The target was the universal stress protein UspA from Morganella morganii. Its binding site combined a strand with the helices and loops around it, and the starting design was a 93-residue minibinder. Everything here happened in silico, so structures and binding effects alike are predictions rather than measurements.

Target sequence: MYKNILVAIDIAEDDIFGEGLTSKLPPHVEYMADKTHTNVHFFTVIPFFPNFASYAREYDVLLDERNKITDKALSKLISITKIFNINPANTHHHVKTGSPIDQILRLSTDINADLIIIGSRQPTITTRLLGSTAAAVVRYAKASVLVVR

Starting binder: SPISEEDWQELSDILSELRDIYEDATIELKYKDDNLYLVGRYPDYGDDEENNQILYAVPISDDDSDEEIRKNVRQIIDVLRHIIEEYRKEKAQ

Co-folded model of the target and the binder:
């Protein structure tokens, strides 16, 4: 079975209760995860923070705002993932900033992932962006990829 | 060959079932760049490959041992059967 599973979670405020995509993930993750041998890594990516100038005082303020946003995202990620019936001792949570493609590939390498599970939004032309992310991940990752619809 | 006739038949049956589930899409199994892809192509999005929806992908290399290839094929079969079961449970509700 799989040893290290990476699960991408969209924590956008409106998505966790109304969209249904995150609620479709637990049956798949629970099927793939062995209770004793599988580590499950949930992660989310939040948008780029603005680059800021060389002002040290402004840099400290912006860093504090990044930390607050990151801490809120982590708390929300932990809360959302309580719906998964998996061993909490083997569950990990990650918040990343930047490009979803880059961060998925970096984290996949860091945890030595053998499976990546990505939710796909309902099909419209705008949801092709999520499909393009999955295709890019498959092209460059050395892990299996499952796209849940 | 590293893939048994039984596993080939099971994959064929799975593809037929997936085509019933995804009525408005062409379900294809493609090998490219050391990966086996299960894709759905939806006609309403045009013929461009960028419009394909990846459902599942597994790294399989020509350099893999026969045992590794057999293990990966069995995993693919098991995963795809699970997807079919979850779809049918959702429809029954």
């Amino acid at each position: 079975m799989y040893k290290n599973i990476l699960v991408a979670i969209d924590i956008a405020e409106d998505d966790i209760f109304g969209e249904g995509l995150t609620s479709k993930l637990p049956p798949h993750v629970e099927y793939m995860a062995d209770k004793t041998h599988t580590n499950v890594h949930f992660f989310t990516v939040i948008p780029f923070f603005p680059n800021f100038a060389s002002y040290a005082r402004e840099y400290d303020v912006l860093l504090d705002e990044r930390n607050k946003i990151t801490d809120k995202a982590l708390s929300k990620l932990i809360s959302i993932t309580k719906i998964f019936n998996i061993n909490p001792a083997n569950t990990h949570h990650h918040v990343k900033t930047g490009s979803p493609i880059d961060q998925i590939l970096r984290l996949s390498t860091d945890i030595n992932a053998d499976l990546i599970i990505i939710g796909s939004r309902q099909p419209t032309i705008t949801t092709r962006l999520l499909g393009s992310t999955a295709a890019a991940v498959v092209r460059y990752a050395k892990a299996s990829v499952l796209v849940v619809r | 060959s590293p893939i048994s006739e039984e596993d080939w038949q099971e994959l064929s049956d799975i593809l037929s079932e997936l085509r019933d589930i995804y009525e408005d899409a062409t379900i294809e199994l493609k090998y490219k760049d050391d990966n086996l892809y299960l894709v759905g192509r939806y006609p309403d999005y045009g013929d461009d490959e960028e419009n394909n929806q990846i459902l599942y992908a597994v790294p399989i290399s020509d350099d893999d041992s026969d045992e590794e290839i057999r293990k990966n094929v069995r995993q693919i079969i098991d995963v795809l059967r699970h997807i079919i079961e979850e779809y049918r449970k959702e429809k029954a509700q």

At the start, the binder's third strand paired with the target's strand, with binder L55 and A57 making backbone hydrogen bonds to target V147 and V145. The binder's second helix lay against target Y2, P27, H28, Y31 and M32. Each round applied a few swaps to the running best, which at first was this design.

## Round 1

Q53K + L55I came out far behind in the prediction. On the binder's third strand, Q53 had grazed target S120 and R149, while L55 paired with target V147. The variant could not be placed reliably. Lysine may have been repelled by R149, or the branched isoleucine may have crowded the pairing.

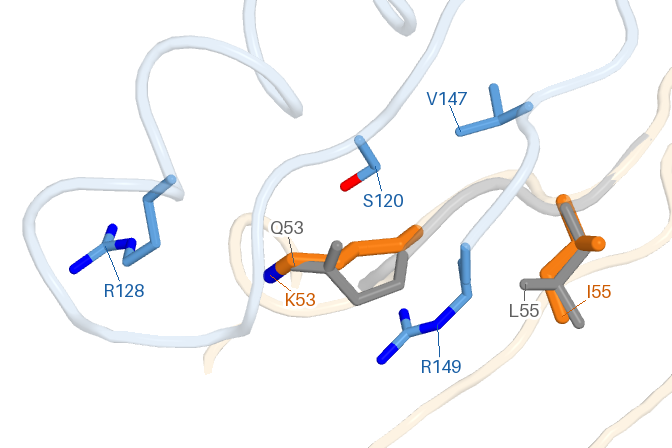
Q53K + L55I laid onto the earlier pose near target S120, R128, V147 and R149, with old side chains gray, new ones orange and target residues blue. Dashes in these pictures mark polar contacts in a single prediction; some don't hold up in repeat predictions, and the text doesn't count them.

## Round 2

With E50N + Q75I, computed binding went down. Binder E50, in a loop, had no lasting contact, but Q75 on the second helix had rested against target Y2. No dependable pose emerged. Isoleucine cannot offer a tyrosine the polar partner that glutamine can, which may have mattered.

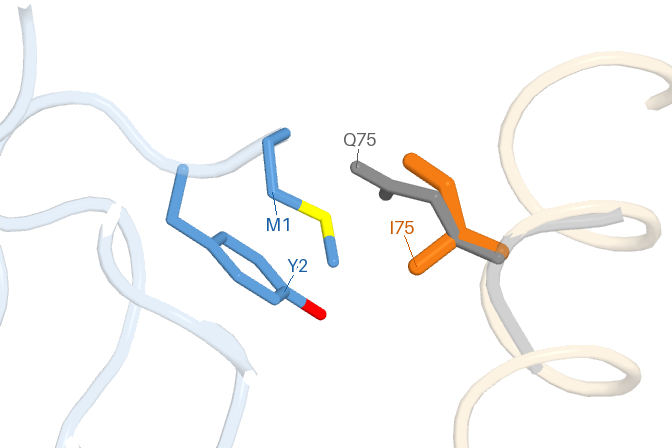
Q75I beside target M1 and Y2.

## Round 3

N35R + A57Q + E86M came out behind in the prediction. Binder N35 and A57, on the second and third strands, had both touched target V138, and helix residue E86 had leaned on target P27 and H28. The binder now sat differently, and none of the new residues held a contact. Long polar side chains were perhaps a poor match for the nonpolar surface around V138.

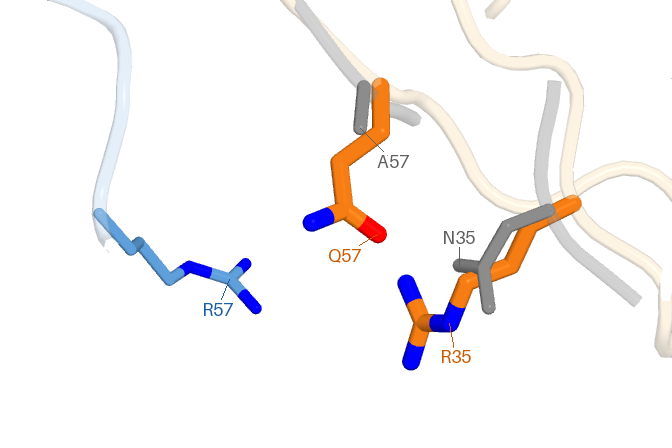
A57Q + N35R, with the old binder laid onto the new pose, near the target's R57.

## Round 4

Computed binding fell sharply with Y42Q + E50D + P59N. Binder Y42, in a loop, had lain against target R149 and hydrogen-bonded to it. P59, on the third strand, had nestled against target A143 and S144, while E50 had no regular partner. The variant's placement was uncertain, possibly because it gave up both rings that had touched the target.

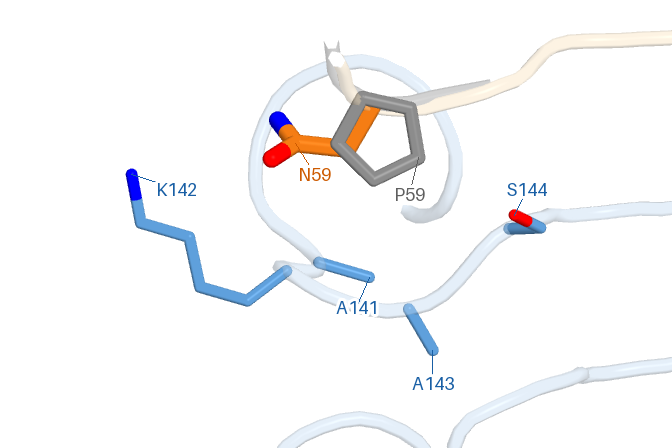
P59N beside target A141, K142, A143 and S144.

## Round 5

Q53E + V58A came out ahead in the prediction and became the running best. Where glutamine had only brushed the target, binder E53 formed a salt bridge with target R149 and a hydrogen bond to S120. Its strand neighbour A58 skimmed target S144, as valine had. Binder I54 also reached target A134, while binder Y56 lost its hydrogen bond to Y2.

An acid beside an arginine was the likely benefit, consistent with the lysine in round 1, though neither swap was tested alone.

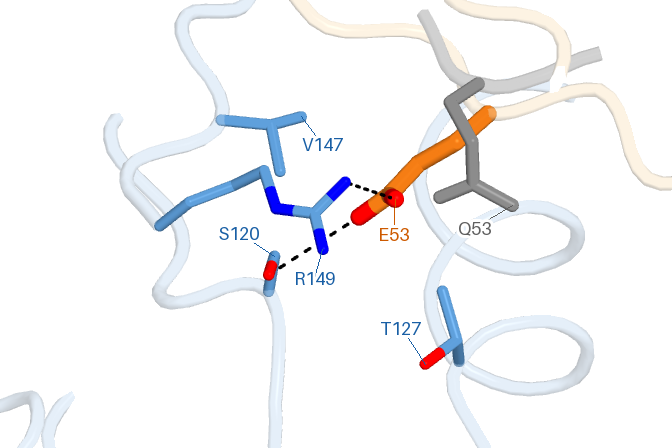
Q53E among target S120, T127, V147 and R149.

## Round 6

A58T + S61T sent computed binding down. Binder T58 used its hydroxyl to hydrogen-bond with target S144, which binder Y56 now touched too, and loop position 61 stayed clear of the target. Binder Y42, however, stopped resting on target R149. These shifts did not clearly explain the decline.

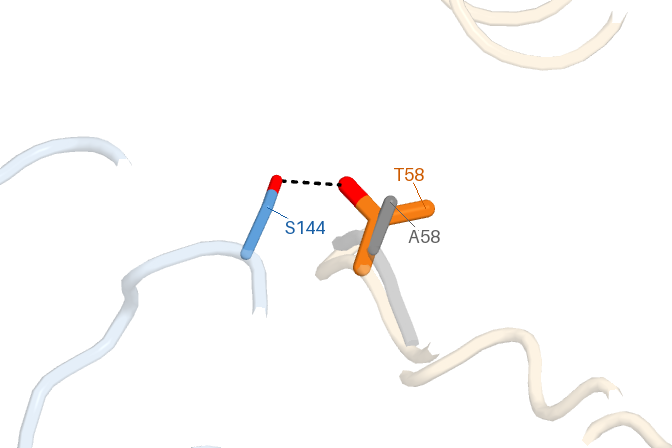
A58T next to target S144.

## Round 7

The prediction put N35T + A57N far behind, with no trustworthy pose. Both original binder residues had touched target V138, and A57 had also paired with the backbone of V145. As in round 3, a larger polar residue at 57 may have been hard to fit where the strands met.

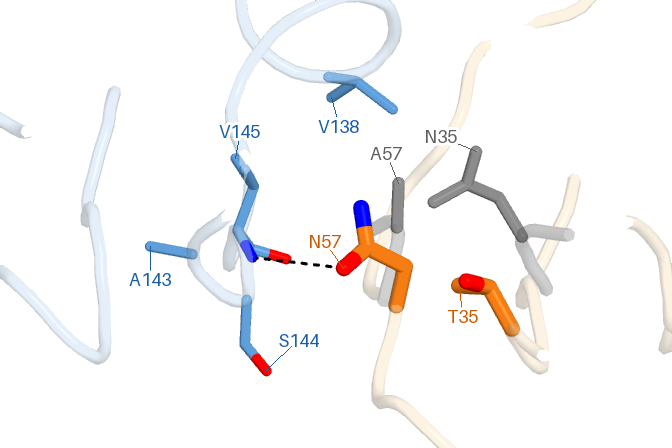
A57N + N35T near target V138, A143, S144 and V145.

## Round 8

For E49Y + V79L, computed binding dropped steeply. Binder E49 sat in a loop without a stable contact, whereas V79 on the second helix had fitted against target M32. The variant found no convincing position. Leucine kept the nonpolar character, so its extra length may have been the trouble, though the new tyrosine could also have contributed.

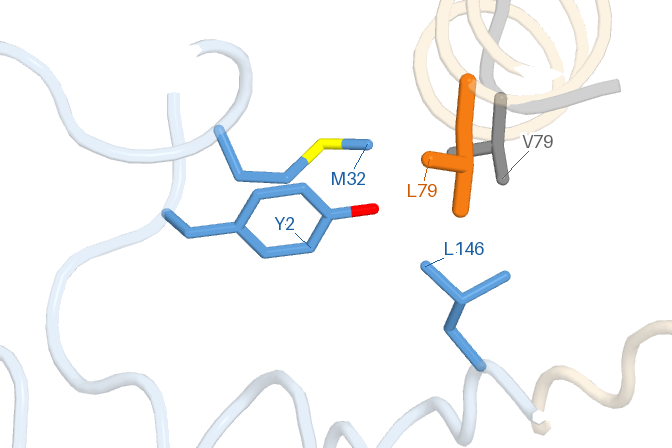
V79L near target Y2, M32 and L146.

## Round 9

Y37F + A58L finished well behind in the prediction. In the running best, binder Y37 on the second strand had no persistent contact, and A58 only skimmed target S144. With the new pose unresolved, the contacts offered little explanation, although leucine may have been too bulky for position 58.

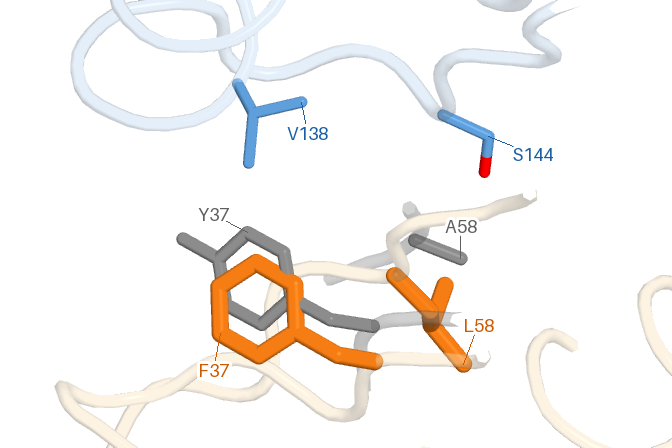
Y37F + A58L near target V138 and S144.

## Round 10

Computed binding went up with A25I + N35I, and both swaps entered the running best. Binder I35 spread across target A135, V138 and R139, where asparagine had touched only V138. In a binder loop, I25 reached target R149, which alanine had not. Binder D24 gained a salt bridge to R149, D33 a backbone hydrogen bond to R139, and I54 a contact with L129, while Y42 no longer lay against R149.

A hydrophobic side chain at 35 plausibly suited this helix face better than the polar ones tried earlier, though I25 may have shared the credit.

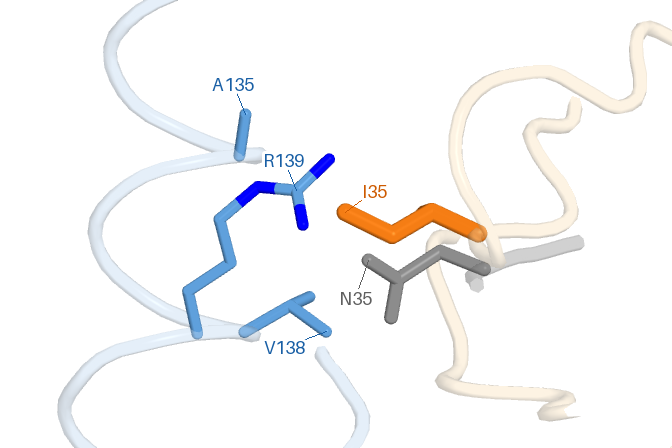
N35I against target A135, V138 and R139.

## Round 11

T26V + G40L + N72K came out behind in the prediction. None of these binder positions had held a contact, and only L40, on the second strand, acquired one, with target R149. Binder E53, Y56 and Q75 also picked up interactions. But binder D24 and I25 lost R149, and I35 lost target R139, suggesting that the leucine displaced more useful partners.

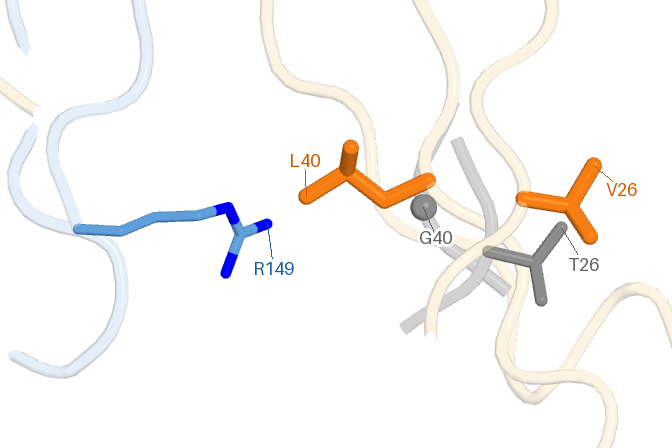
G40L + T26V near target R149.

## Round 12

Y42D + A58T left computed binding about level, and the running best stood. Binder Y42 had by now been hydrogen-bonding to target R121, and aspartate turned that into a salt bridge. Binder T58 again hydrogen-bonded to target S144 and sat closer than alanine. Losses between binder E53 and target R128, and binder V79 and target Y2, may have offset these gains.

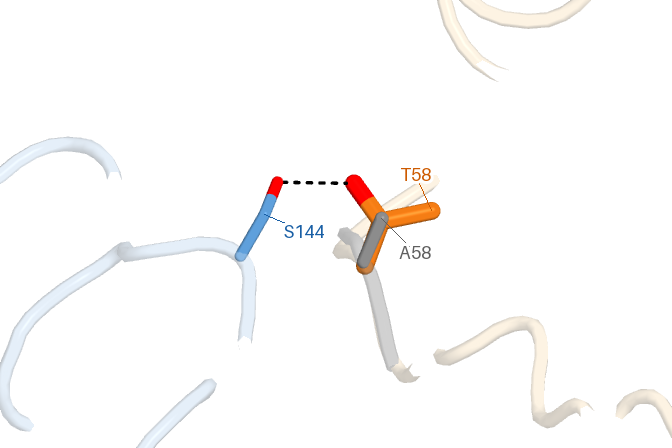
A58T alongside target S144.

## Round 13

With D66P + L80A, the design fell behind in the prediction. Neither position, both on the binder's second helix, touched the target before or after. Binder Y56 gained hydrogen bonds to target Y2 and S144, but I35 let go of target R139, and N51 and E53 of R128. The effect was presumably indirect, since proline restricts the backbone and alanine fills less space than leucine.

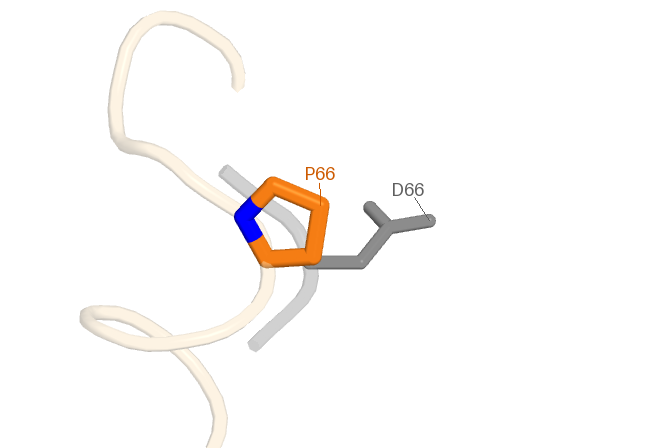
D66P, with the old binder laid onto the new pose and no target residue close enough to draw.

## Round 14

Computed binding went far down with A58L + E86T. Binder L58 only grazed target S144, and the shorter T86 kept target H28 but lost P27. Binder E53 and P59 found new contacts, yet I25 lost target R149, and hydrogen bonds to target R128 and S120 disappeared. Leucine at 58 had now featured in both this steep predicted drop and that of round 9, though never alone.

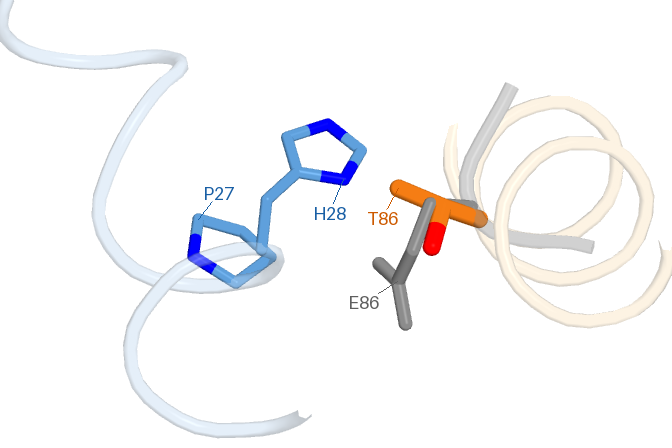
E86T beside target P27 and H28.

## Round 15

L29V + I54T + I76F came out ahead in the prediction and took over as the running best. Binder positions 29, on the first strand, and 76, on the second helix, remained off the interface. On the third strand, T54 kept isoleucine's backbone bond to target L129 and its contact with A134, but no longer pressed against L129, L130 and G131.

Binder E50 and N52 now made backbone hydrogen bonds with target G131, and E53 formed a salt bridge with R128. Bonds from binder N51 to R128 and E53 to S120 were lost, as was V79's contact with Y2. The smaller threonine may have let the loops approach, although the other swaps could have adjusted the binder's fold.

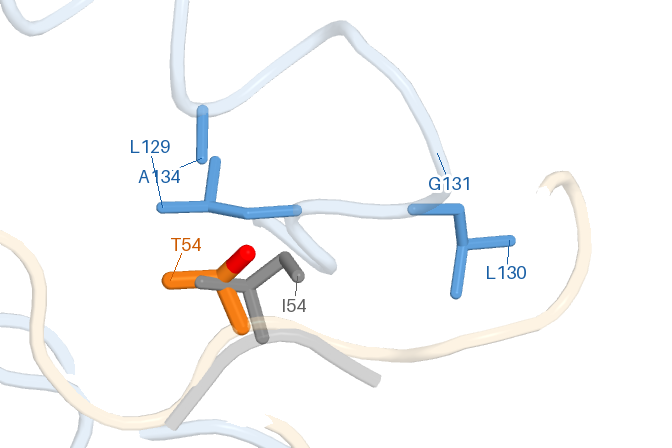
I54T near target L129, L130, G131 and A134.

## Round 16

L55R + P59N brought a large fall in computed binding and no reliable pose. Binder L55 had paired with target V147 and leaned on R149, while P59 had covered target V138, A143 and S144. Arginine would have put like charges together near R149, and asparagine, as in round 4, removed a compact nonpolar ring.

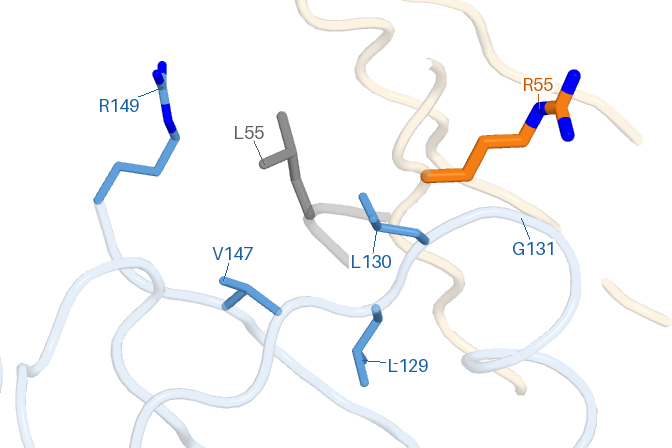
L55R laid onto the earlier pose near target L129, L130, G131, V147 and R149.

## Round 17

V79P + H82L landed far behind in the prediction. On the binder's second helix, V79 had touched target M32, and H82 had lain against target H28 and Y31, hydrogen-bonding to H28. The variant's position was unresolved. Proline probably disturbed the helix, and leucine could not supply histidine's hydrogen bond.

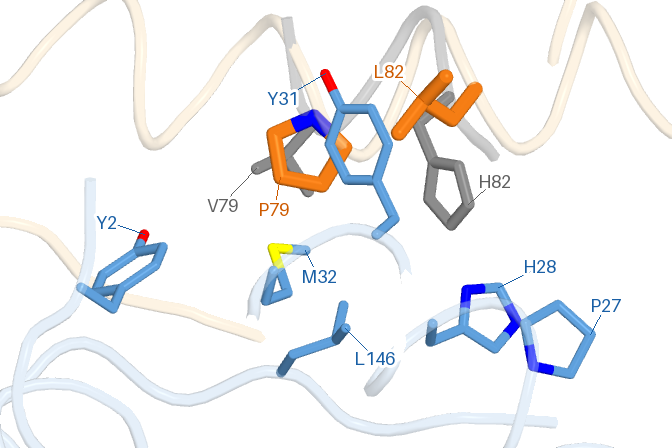
H82L + V79P laid onto the earlier pose near target Y2, P27, H28, Y31, M32 and L146.

## What the target wanted

The overall best was the design from round 15, carrying A25I + L29V + N35I + Q53E + I54T + V58A + I76F. It came out far ahead of the start in the prediction, with a confidently modelled interface.

Final binder: SPISEEDWQELSDILSELRDIYEDITIEVKYKDDILYLVGRYPDYGDDEENNETLYAAPISDDDSDEEIRKNVRQFIDVLRHIIEEYRKEKAQ

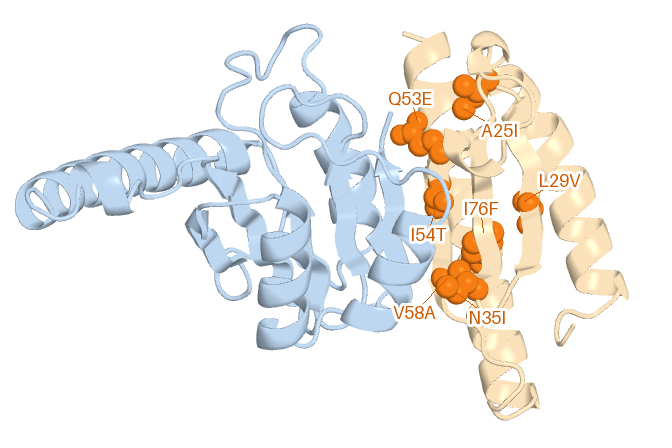
The final complex, with the target pale blue, the binder pale orange and side chains that differ from the start as orange spheres.

The predictions favored a backbone-paired core, with binder L55 and A57 along target V147 and V145, extended by T54 to target L129 and by E50 and N52 to G131. Small side chains suited binder positions 54, 57 and 58, with leucine at 55 and proline at 59. The nonpolar patch around target A135 and V138 took a hydrophobic partner in binder I35, while the target's arginines took acids, binder D24 at R149 and E53 at R128.

On the binder's helix, the favored design kept Q75 at target Y2, a compact V79 at M32, a hydrogen-bonding H82 at H28, and E86 reaching P27. Because swaps always came in groups, the cautions remain inferences. The predictions argued against positive charge near target R149, bulk at binder positions 40, 57 and 58, polar residues at 35 and 59, and proline in the second helix.